The target is a small heat shock protein, a molecular chaperone from Salinisphaera.

Target sequence: MADNRKTPKPRHNPFRGFLDVMSEMSRAQEQWMKGGGKVSGSGRTHAGAYVPPADIFAIGQDLIVRCEVPGVRSEDVSVTVASSVLTISGRRSSELNEDEVLYYTRERVYGEFRRAMILPNGVDESDINATVRNGLLEIRVSGGAAAKPHAISVVDQNED

Starting minibinder: SATEELKRFLRDVARAFGVDIPENVDVSSSLAGLLTVLREQYSDEETAAIVREALRYWERLQRRRRRQ

Backbone model:
Amino acid sequence: MADNRKTPKPRHNPFRGFLDVMSEMSRAQEQWMKGGGKVSGSGRTHAGAYVPPADIFAIGQDLIVRCEVPGVRSEDVSVTVASSVLTISGRRSSELNEDEVLYYTRERVYGEFRRAMILPNGVDESDINATVRNGLLEIRVSGGAAAKPHAISVVDQNED
Amino acid sequence: SATEELKRFLRDVARAFGVDIPENVDVSSSLAGLLTVLREQYSDEETAAIVREALRYWERLQRRRRRQ
Repeated sequence: MADNRKTPKPRHNPFRGFLDVMSEMSRAQEQWMKGGGKVSGSGRTHAGAYVPPADIFAIGQDLIVRCEVPGVRSEDVSVTVASSVLTISGRRSSELNEDEVLYYTRERVYGEFRRAMILPNGVDESDINATVRNGLLEIRVSGGAAAKPHAISVVDQNED
Repeated sequence: SATEELKRFLRDVARAFGVDIPENVDVSSSLAGLLTVLREQYSDEETAAIVREALRYWERLQRRRRRQ
């Protein structure tokens, strides 16, 4: 029964607060986008941009992102880097006339999408290659898996 | 360690905003990057409020770990 939504009290269960913080951040994001953006009252067919599923992994020193964008053409997806943030954005269209559709099951997500990833320092646009093939966006960040805090650059002495 | 716990926490917070932080990104860069994304979507005042809520949660997490 204890109200654990706000005050940090010693005997409280910190895990209860995690959900509160995540819920407040998600609500605040939605509220502020509605209040500050052009979405209040009209124009939005979906609540905000959805996050496409992705795998993010390393091969050697390269960081690889594989992001599912089924039915999205390369001209409808954007990959940008600014201030060490890589952003994938775009729009996925169902191409269905919603006025004529009666859904029995609706699981596929359409509309605007966005997913961001923070990169280590020192990565710029010239390090990034992006391709779309068969609904899969693949981004390779050359050197993106190098550990900046462990080394300024991975300079191996090859005569070792 | 406290650094690894903080990195994990920042990754969890970032995920709530659709932001991935790979494990090779240090705490400083993670904070800077997350703030960059938040400031693109929110005012400075709103961003400060989000940071305050995350810090409060972080403090609760730290107290729980001390008791275990």

All structures here are computed, so every effect on binding is a prediction, not a measurement.

## Design 1

We begin with Asn24→Phe + Tyr42→Leu in the binder's loops. Asn24 hydrogen-bonds to the backbone of target Gly144 and Ala146, and Tyr42 rests against target Gln29.

The result is a large predicted loss, and the starting design remains our baseline. No reliable complex emerges. Phenylalanine cannot make asparagine's side-chain hydrogen bonds, and leucine lacks tyrosine's ring; either could matter.

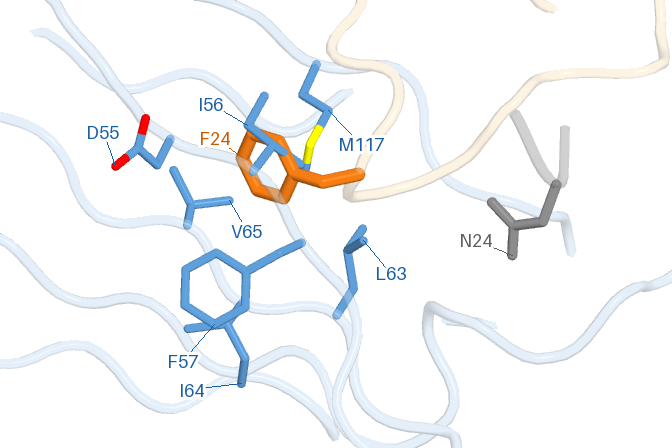
Asn24→Phe overlaid on the earlier pose near target Ile56, Leu63 and Met117, with the old side chain gray, the new one orange and target residues blue. These views use one predicted model apiece and draw its polar contacts as dashes; the text counts only contacts that most of the models share.

## Design 2

Next comes Gln41→Leu + Tyr42→Phe. Gln41, ending helix 2, grazes target Met33 and Arg114, while Tyr42 lies against target Gln29.

Predicted binding is improved, making this the baseline. In a shifted pose, Leu41 brushes target Arg114 and Phe42 meets target Pro14. Binder Ile50 gains target Phe18, while binder Pro22 loses target Leu63. Less polar side chains may be easier to bury here, though we cannot credit either alone.

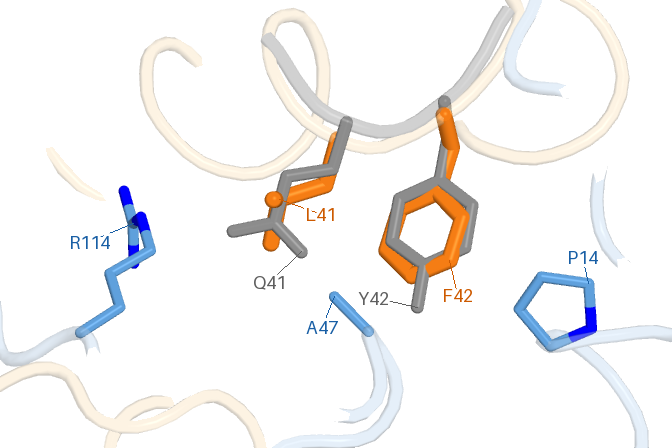
Gln41→Leu and Tyr42→Phe with target Pro14, Ala47 and Arg114.

## Design 3

Now take Thr36→Tyr + Ala54→Met. Thr36, in helix 2, sits against target Val85; Ala54, in helix 3, just reaches target Phe18.

This pair is predicted to improve binding and becomes the baseline. Tyr36 spreads across target Ala82, Ser83 and Val85, while Met54 finds no lasting partner. The pose moves, costing binder Glu40 its salt bridge to target Arg114 and binder Ile50 its contact with target Phe18. The ring's wider coverage plausibly helps, but it is not tested alone.

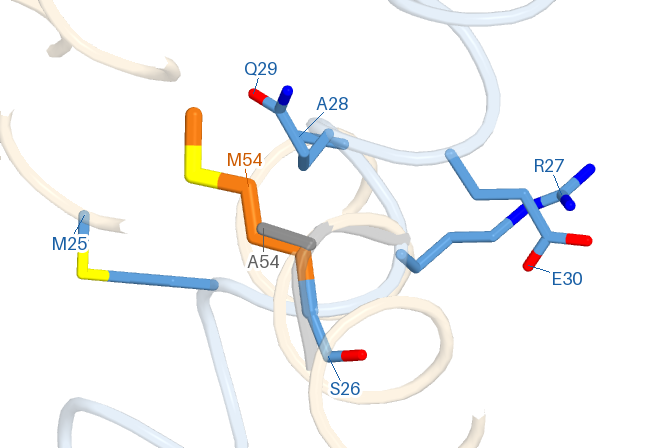
Ala54→Met beside target Met25 through Glu30.

## Design 4

Leu55→Tyr + Glu59→Gln alters helix 3 residues that have no persistent target contact.

Predicted binding is essentially unchanged, so we keep the baseline. Although the pose shifts, neither replacement engages the target, which probably explains the tolerance.

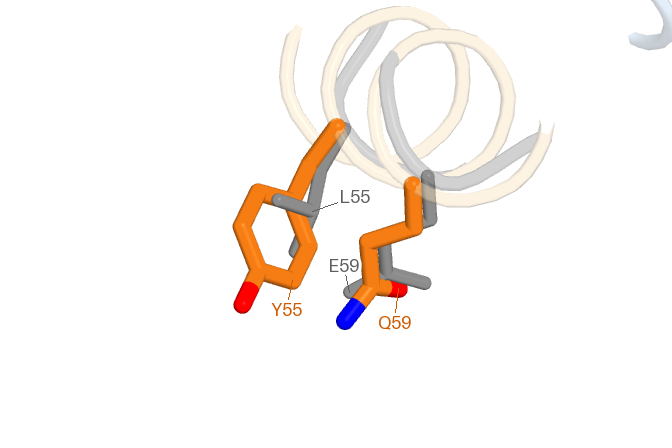
Leu55→Tyr and Glu59→Gln, with no target residue near enough to draw.

## Design 5

Consider Ile21→Phe + Leu34→Thr. Target Ile118 is in contact with Ile21, in the binder's first loop, and faintly with Leu34, in helix 2.

The predicted effect is strongly negative, with no trustworthy bound structure. A rigid ring may crowd this hydrophobic cluster, or polar threonine may weaken it.

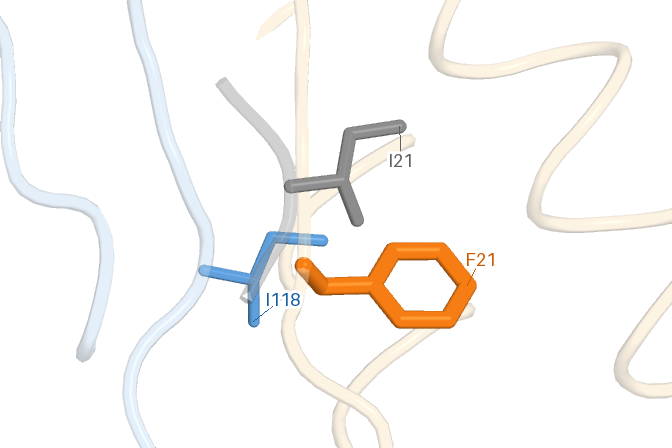
Ile21→Phe beside target Ile118.

## Design 6

In helix 3, we have Arg52→Lys + Glu53→Gln. Arg52 has no regular partner on the target, and Glu53 skims target Glu24 and Trp32.

Predicted binding stays about level, and the baseline stands. After a pose shift, Lys52 remains free and Gln53 grazes target Met25. Conservative changes at the margin seem to matter little.

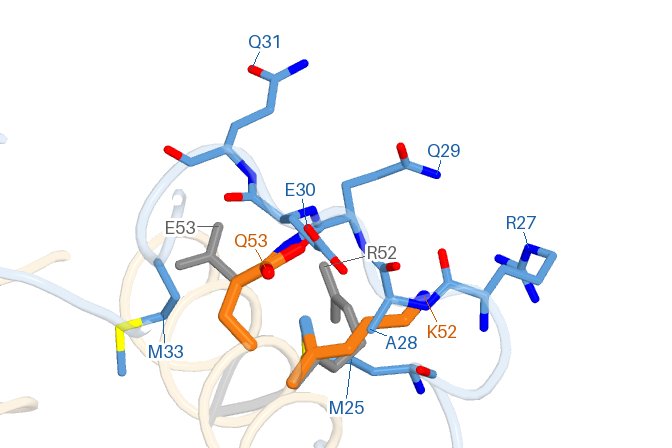
Arg52→Lys and Glu53→Gln near target Met25, Gln29 and Met33.

## Design 7

The substitutions here are Ser30→Trp + Trp58→Tyr. Ser30, in helix 2, lightly touches target Ile118; Trp58, in helix 3, makes no sustained target contact.

This design is far inferior by the score. The pose moves, yet Trp30 still only brushes target Ile118 and Tyr58 stays unengaged. These contacts do not explain the loss.

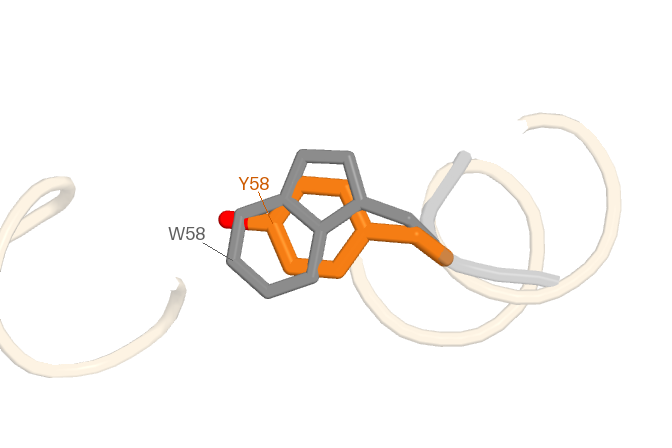
Trp58→Tyr, with no target residue within drawing range.

## Design 8

Gly18→Ala + Gly33→Val replaces two binder glycines. Gly18, in the first loop, forms a main-chain hydrogen bond with target Ala116. Gly33, in helix 2, just reaches target Val85 and Ile118.

Predicted binding is sharply reduced, and the complex cannot be modeled with confidence. Glycine allows unusual backbone angles and close approach, so alanine may strain the loop, or valine may push the helix away.

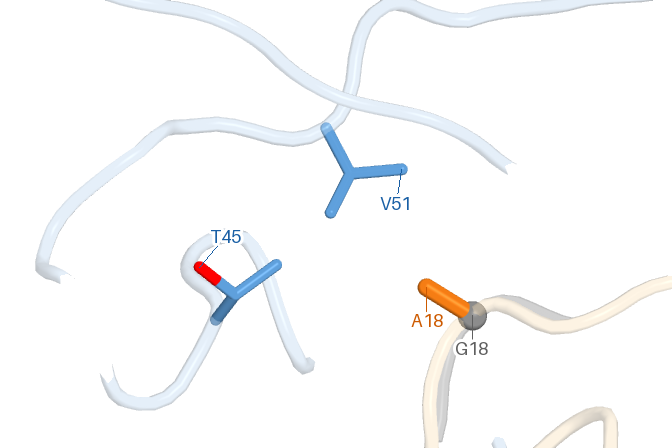
Gly18→Ala near target Thr45 and Val51.

## Design 9

We turn to Leu6→Val + Met54→Gln, in helices 1 and 3. Neither original residue holds a consistent target contact.

A large predicted loss follows, with no dependable pose. Interface contacts offer no explanation, though shrinking one hydrophobic side chain and making another polar could disturb the binder's own fold.

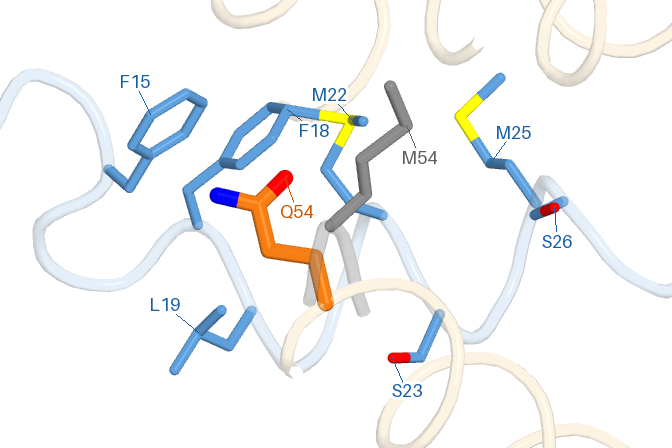
Met54→Gln near target Phe18, Met22 and Met25.

## Design 10

Next is Phe9→Ile + Val51→Trp. Phe9, in helix 1, leans on target Met22, and Val51, in helix 3, grazes target Val21.

Together they are predicted to impair binding severely. The pose changes, and neither new residue keeps a target contact. Isoleucine may fall short of the methionine, while tryptophan may be too bulky for valine's place.

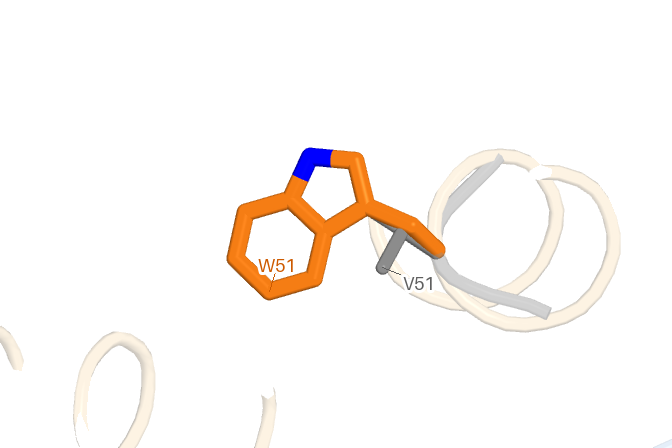
Val51→Trp, with no target residue close enough to show.

## Design 11

With Phe17→Tyr + Glu59→Asp, we change a helix 1 residue that brushes target Trp32 and a helix 3 residue with no stable target partner.

The predicted effect is about neutral, leaving the baseline in place. Neither replacement holds the target in the shifted pose, suggesting that Phe17's faint contact contributes little.

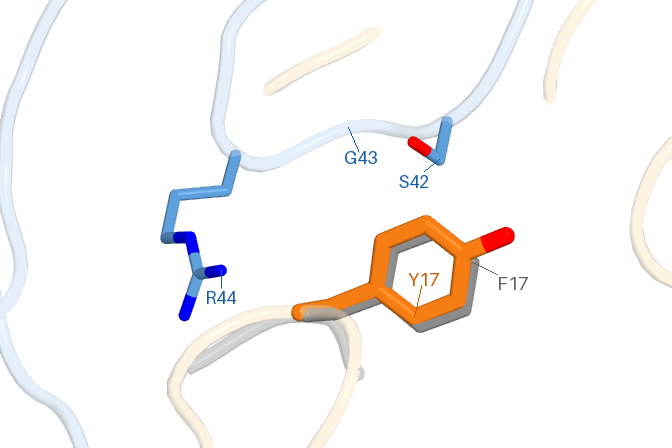
Phe17→Tyr near target Ser42, Gly43 and Arg44.

## Design 12

Now comes Asp20→Glu + Val27→Phe. Asp20, in the first loop, lies against target Ile56 and Met117, forms a salt bridge with target Arg115, and bonds backbone to backbone with target Ala116 and Ile118. Val27, in helix 2, has no lasting target contact.

Predicted binding is greatly reduced. As the pose shifts, Glu20 keeps the packing and backbone bonds but loses the salt bridge, and Phe27 stays unengaged. Binder Asn24 and Val25 gain target Ala145 and Leu119, respectively, without compensating. Glutamate's extra carbon may misplace the charge, although Phe27 could share the blame.

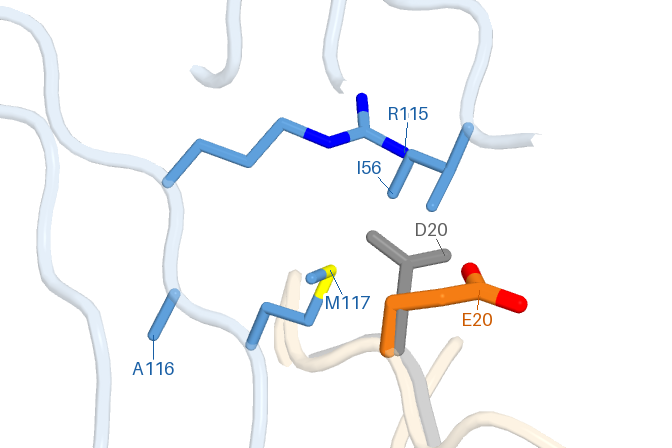
Asp20→Glu with target Ile56, Arg115, Ala116 and Met117.

## Design 13

Here we try Asn24→Tyr + Tyr36→Asn. Loop residue Asn24 hydrogen-bonds to the backbone of target Gly144, and Tyr36 covers target Ala82, Ser83 and Val85.

The predicted effect is heavily negative. Tyr24 still bonds to target Gly144 and adds packing with Pro120 and Ala145, but Asn36 offers only a hydrogen bond to the backbone of target Ser83. With the pose shifted, binder Val25 loses target Ile118 and binder Tyr57 gains target Ser26. Giving up the nonpolar coverage at position 36 is a likely cost, though a ring at 24 also accompanies the loss in design 1.

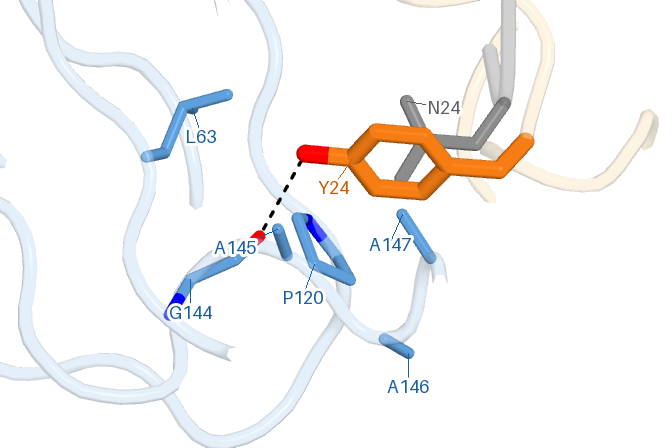
Asn24→Tyr near target Pro120, Gly144 and Ala145.

## Design 14

Take Leu31→Tyr + Glu53→Gln. Leu31, in helix 2, nestles against target Phe18, while Glu53 skims target Glu24 and Trp32.

We see a large predicted loss and no credible pose. Because Glu53→Gln is tolerated in design 6, suspicion falls on Tyr31, whose bulk and hydroxyl may not suit this hydrophobic contact.

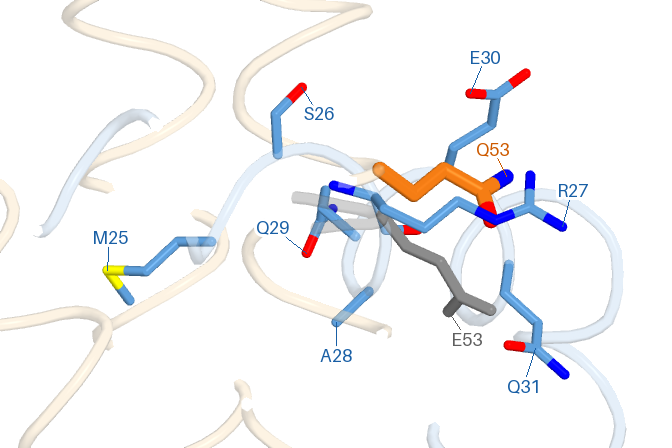
Glu53→Gln overlaid on the earlier pose, beside target Met25 through Gln31.

## Design 15

Arg56→Ala + Glu59→Tyr removes two helix 3 charges, neither in regular contact with the target.

By the score, this design is on a par with the baseline, which we retain. The pose moves but both positions stay unengaged, so they probably face solvent.

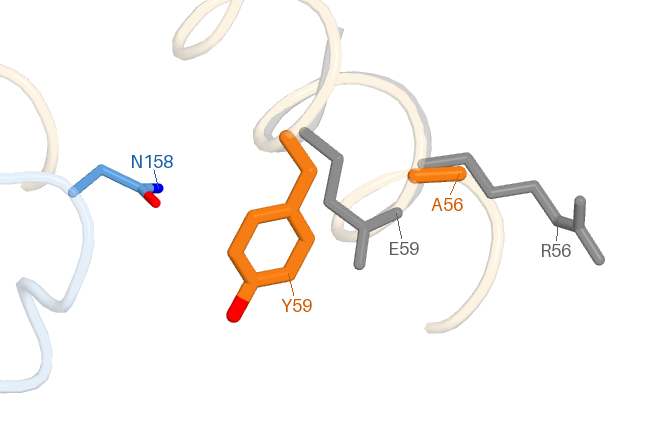
Arg56→Ala and Glu59→Tyr with target Asn158.

## Design 16

In helix 1, the pair is Val13→Ile + Phe17→Pro. Val13 has no persistent target contact, and Phe17 grazes target Trp32.

Predicted binding is much reduced, with no convincing complex. Tyrosine is tolerated at 17, but proline lacks a backbone NH and may distort the helix just before the binding loop. Ile13 could also contribute.

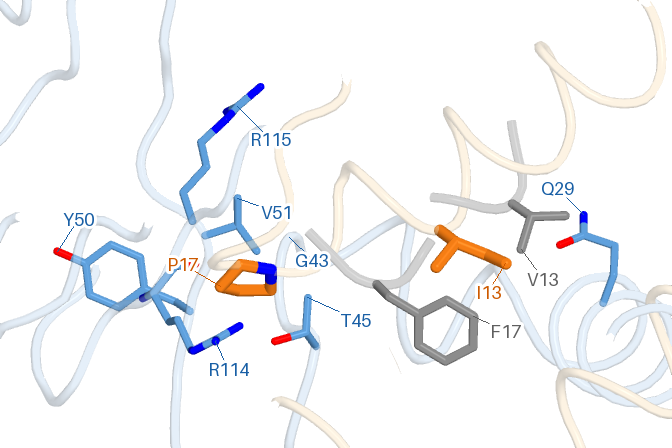
Val13→Ile and Phe17→Pro overlaid on the earlier pose, near target Tyr50, Val51 and Arg115.

## Design 17

Met54→Val + Leu55→Ala shortens neighboring helix 3 residues, both without a stable target partner.

Predicted binding is practically unchanged, and the baseline holds. In the shifted pose, Val54 meets target Met25 while Ala55 remains free. Methionine thus seems dispensable, which points toward Tyr36 as the source of design 3's gain.

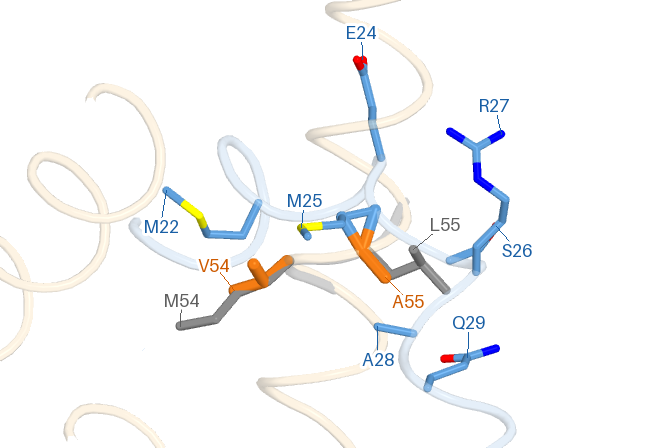
Met54→Val and Leu55→Ala near target Met22, Met25 and Gln29.

## What the target wants

The best is design 3, a large predicted gain over the start with a confidently modeled interface. It carries Thr36→Tyr + Gln41→Leu + Tyr42→Phe + Ala54→Met.

Final sequence: SATEELKRFLRDVARAFGVDIPENVDVSSSLAGLLYVLRELFSDEETAAIVREMLRYWERLQRRRRRQ

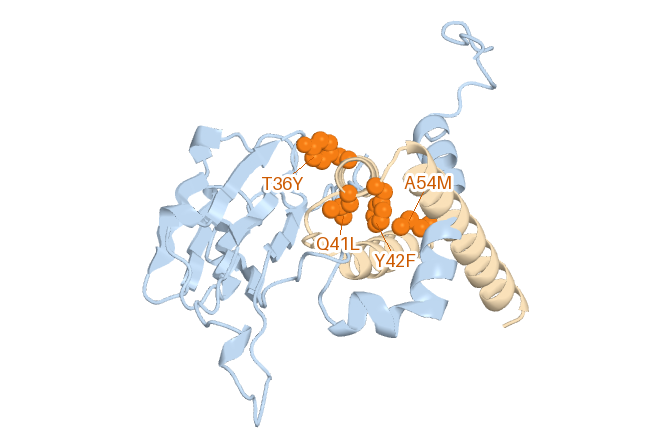
The final complex, with the target pale blue, the binder pale orange and side chains changed from the start as orange spheres.

The predictions favor a binder loop that pairs with the target strand at Ala116 and Ile118. On the binder, that means glycine at 18, aspartate at 20 for target Arg115, and aliphatic residues at 19, 21 and 25 around target Ile118. Binder Asn24 and Ser29 add hydrogen bonds to target Gly144 and Asn121.

Elsewhere they favor largely nonpolar packing: binder Tyr36 and Val37 over target Val85, and Leu41 against target Arg114. The target's helical residues Phe18, Met22 and Trp32 are met by binder Leu31, Phe9, and Phe42 with Ile50, respectively.

Binder positions 52, 53, 55, 56 and 59 appear tolerant. Since substitutions come in pairs, the cautions are inferences, but the predictions argue against enlarging the binder's Gly18 and Gly33, lengthening Asp20, placing rings at 21, 24 or 31, introducing proline at 17, and putting a small polar residue at 36.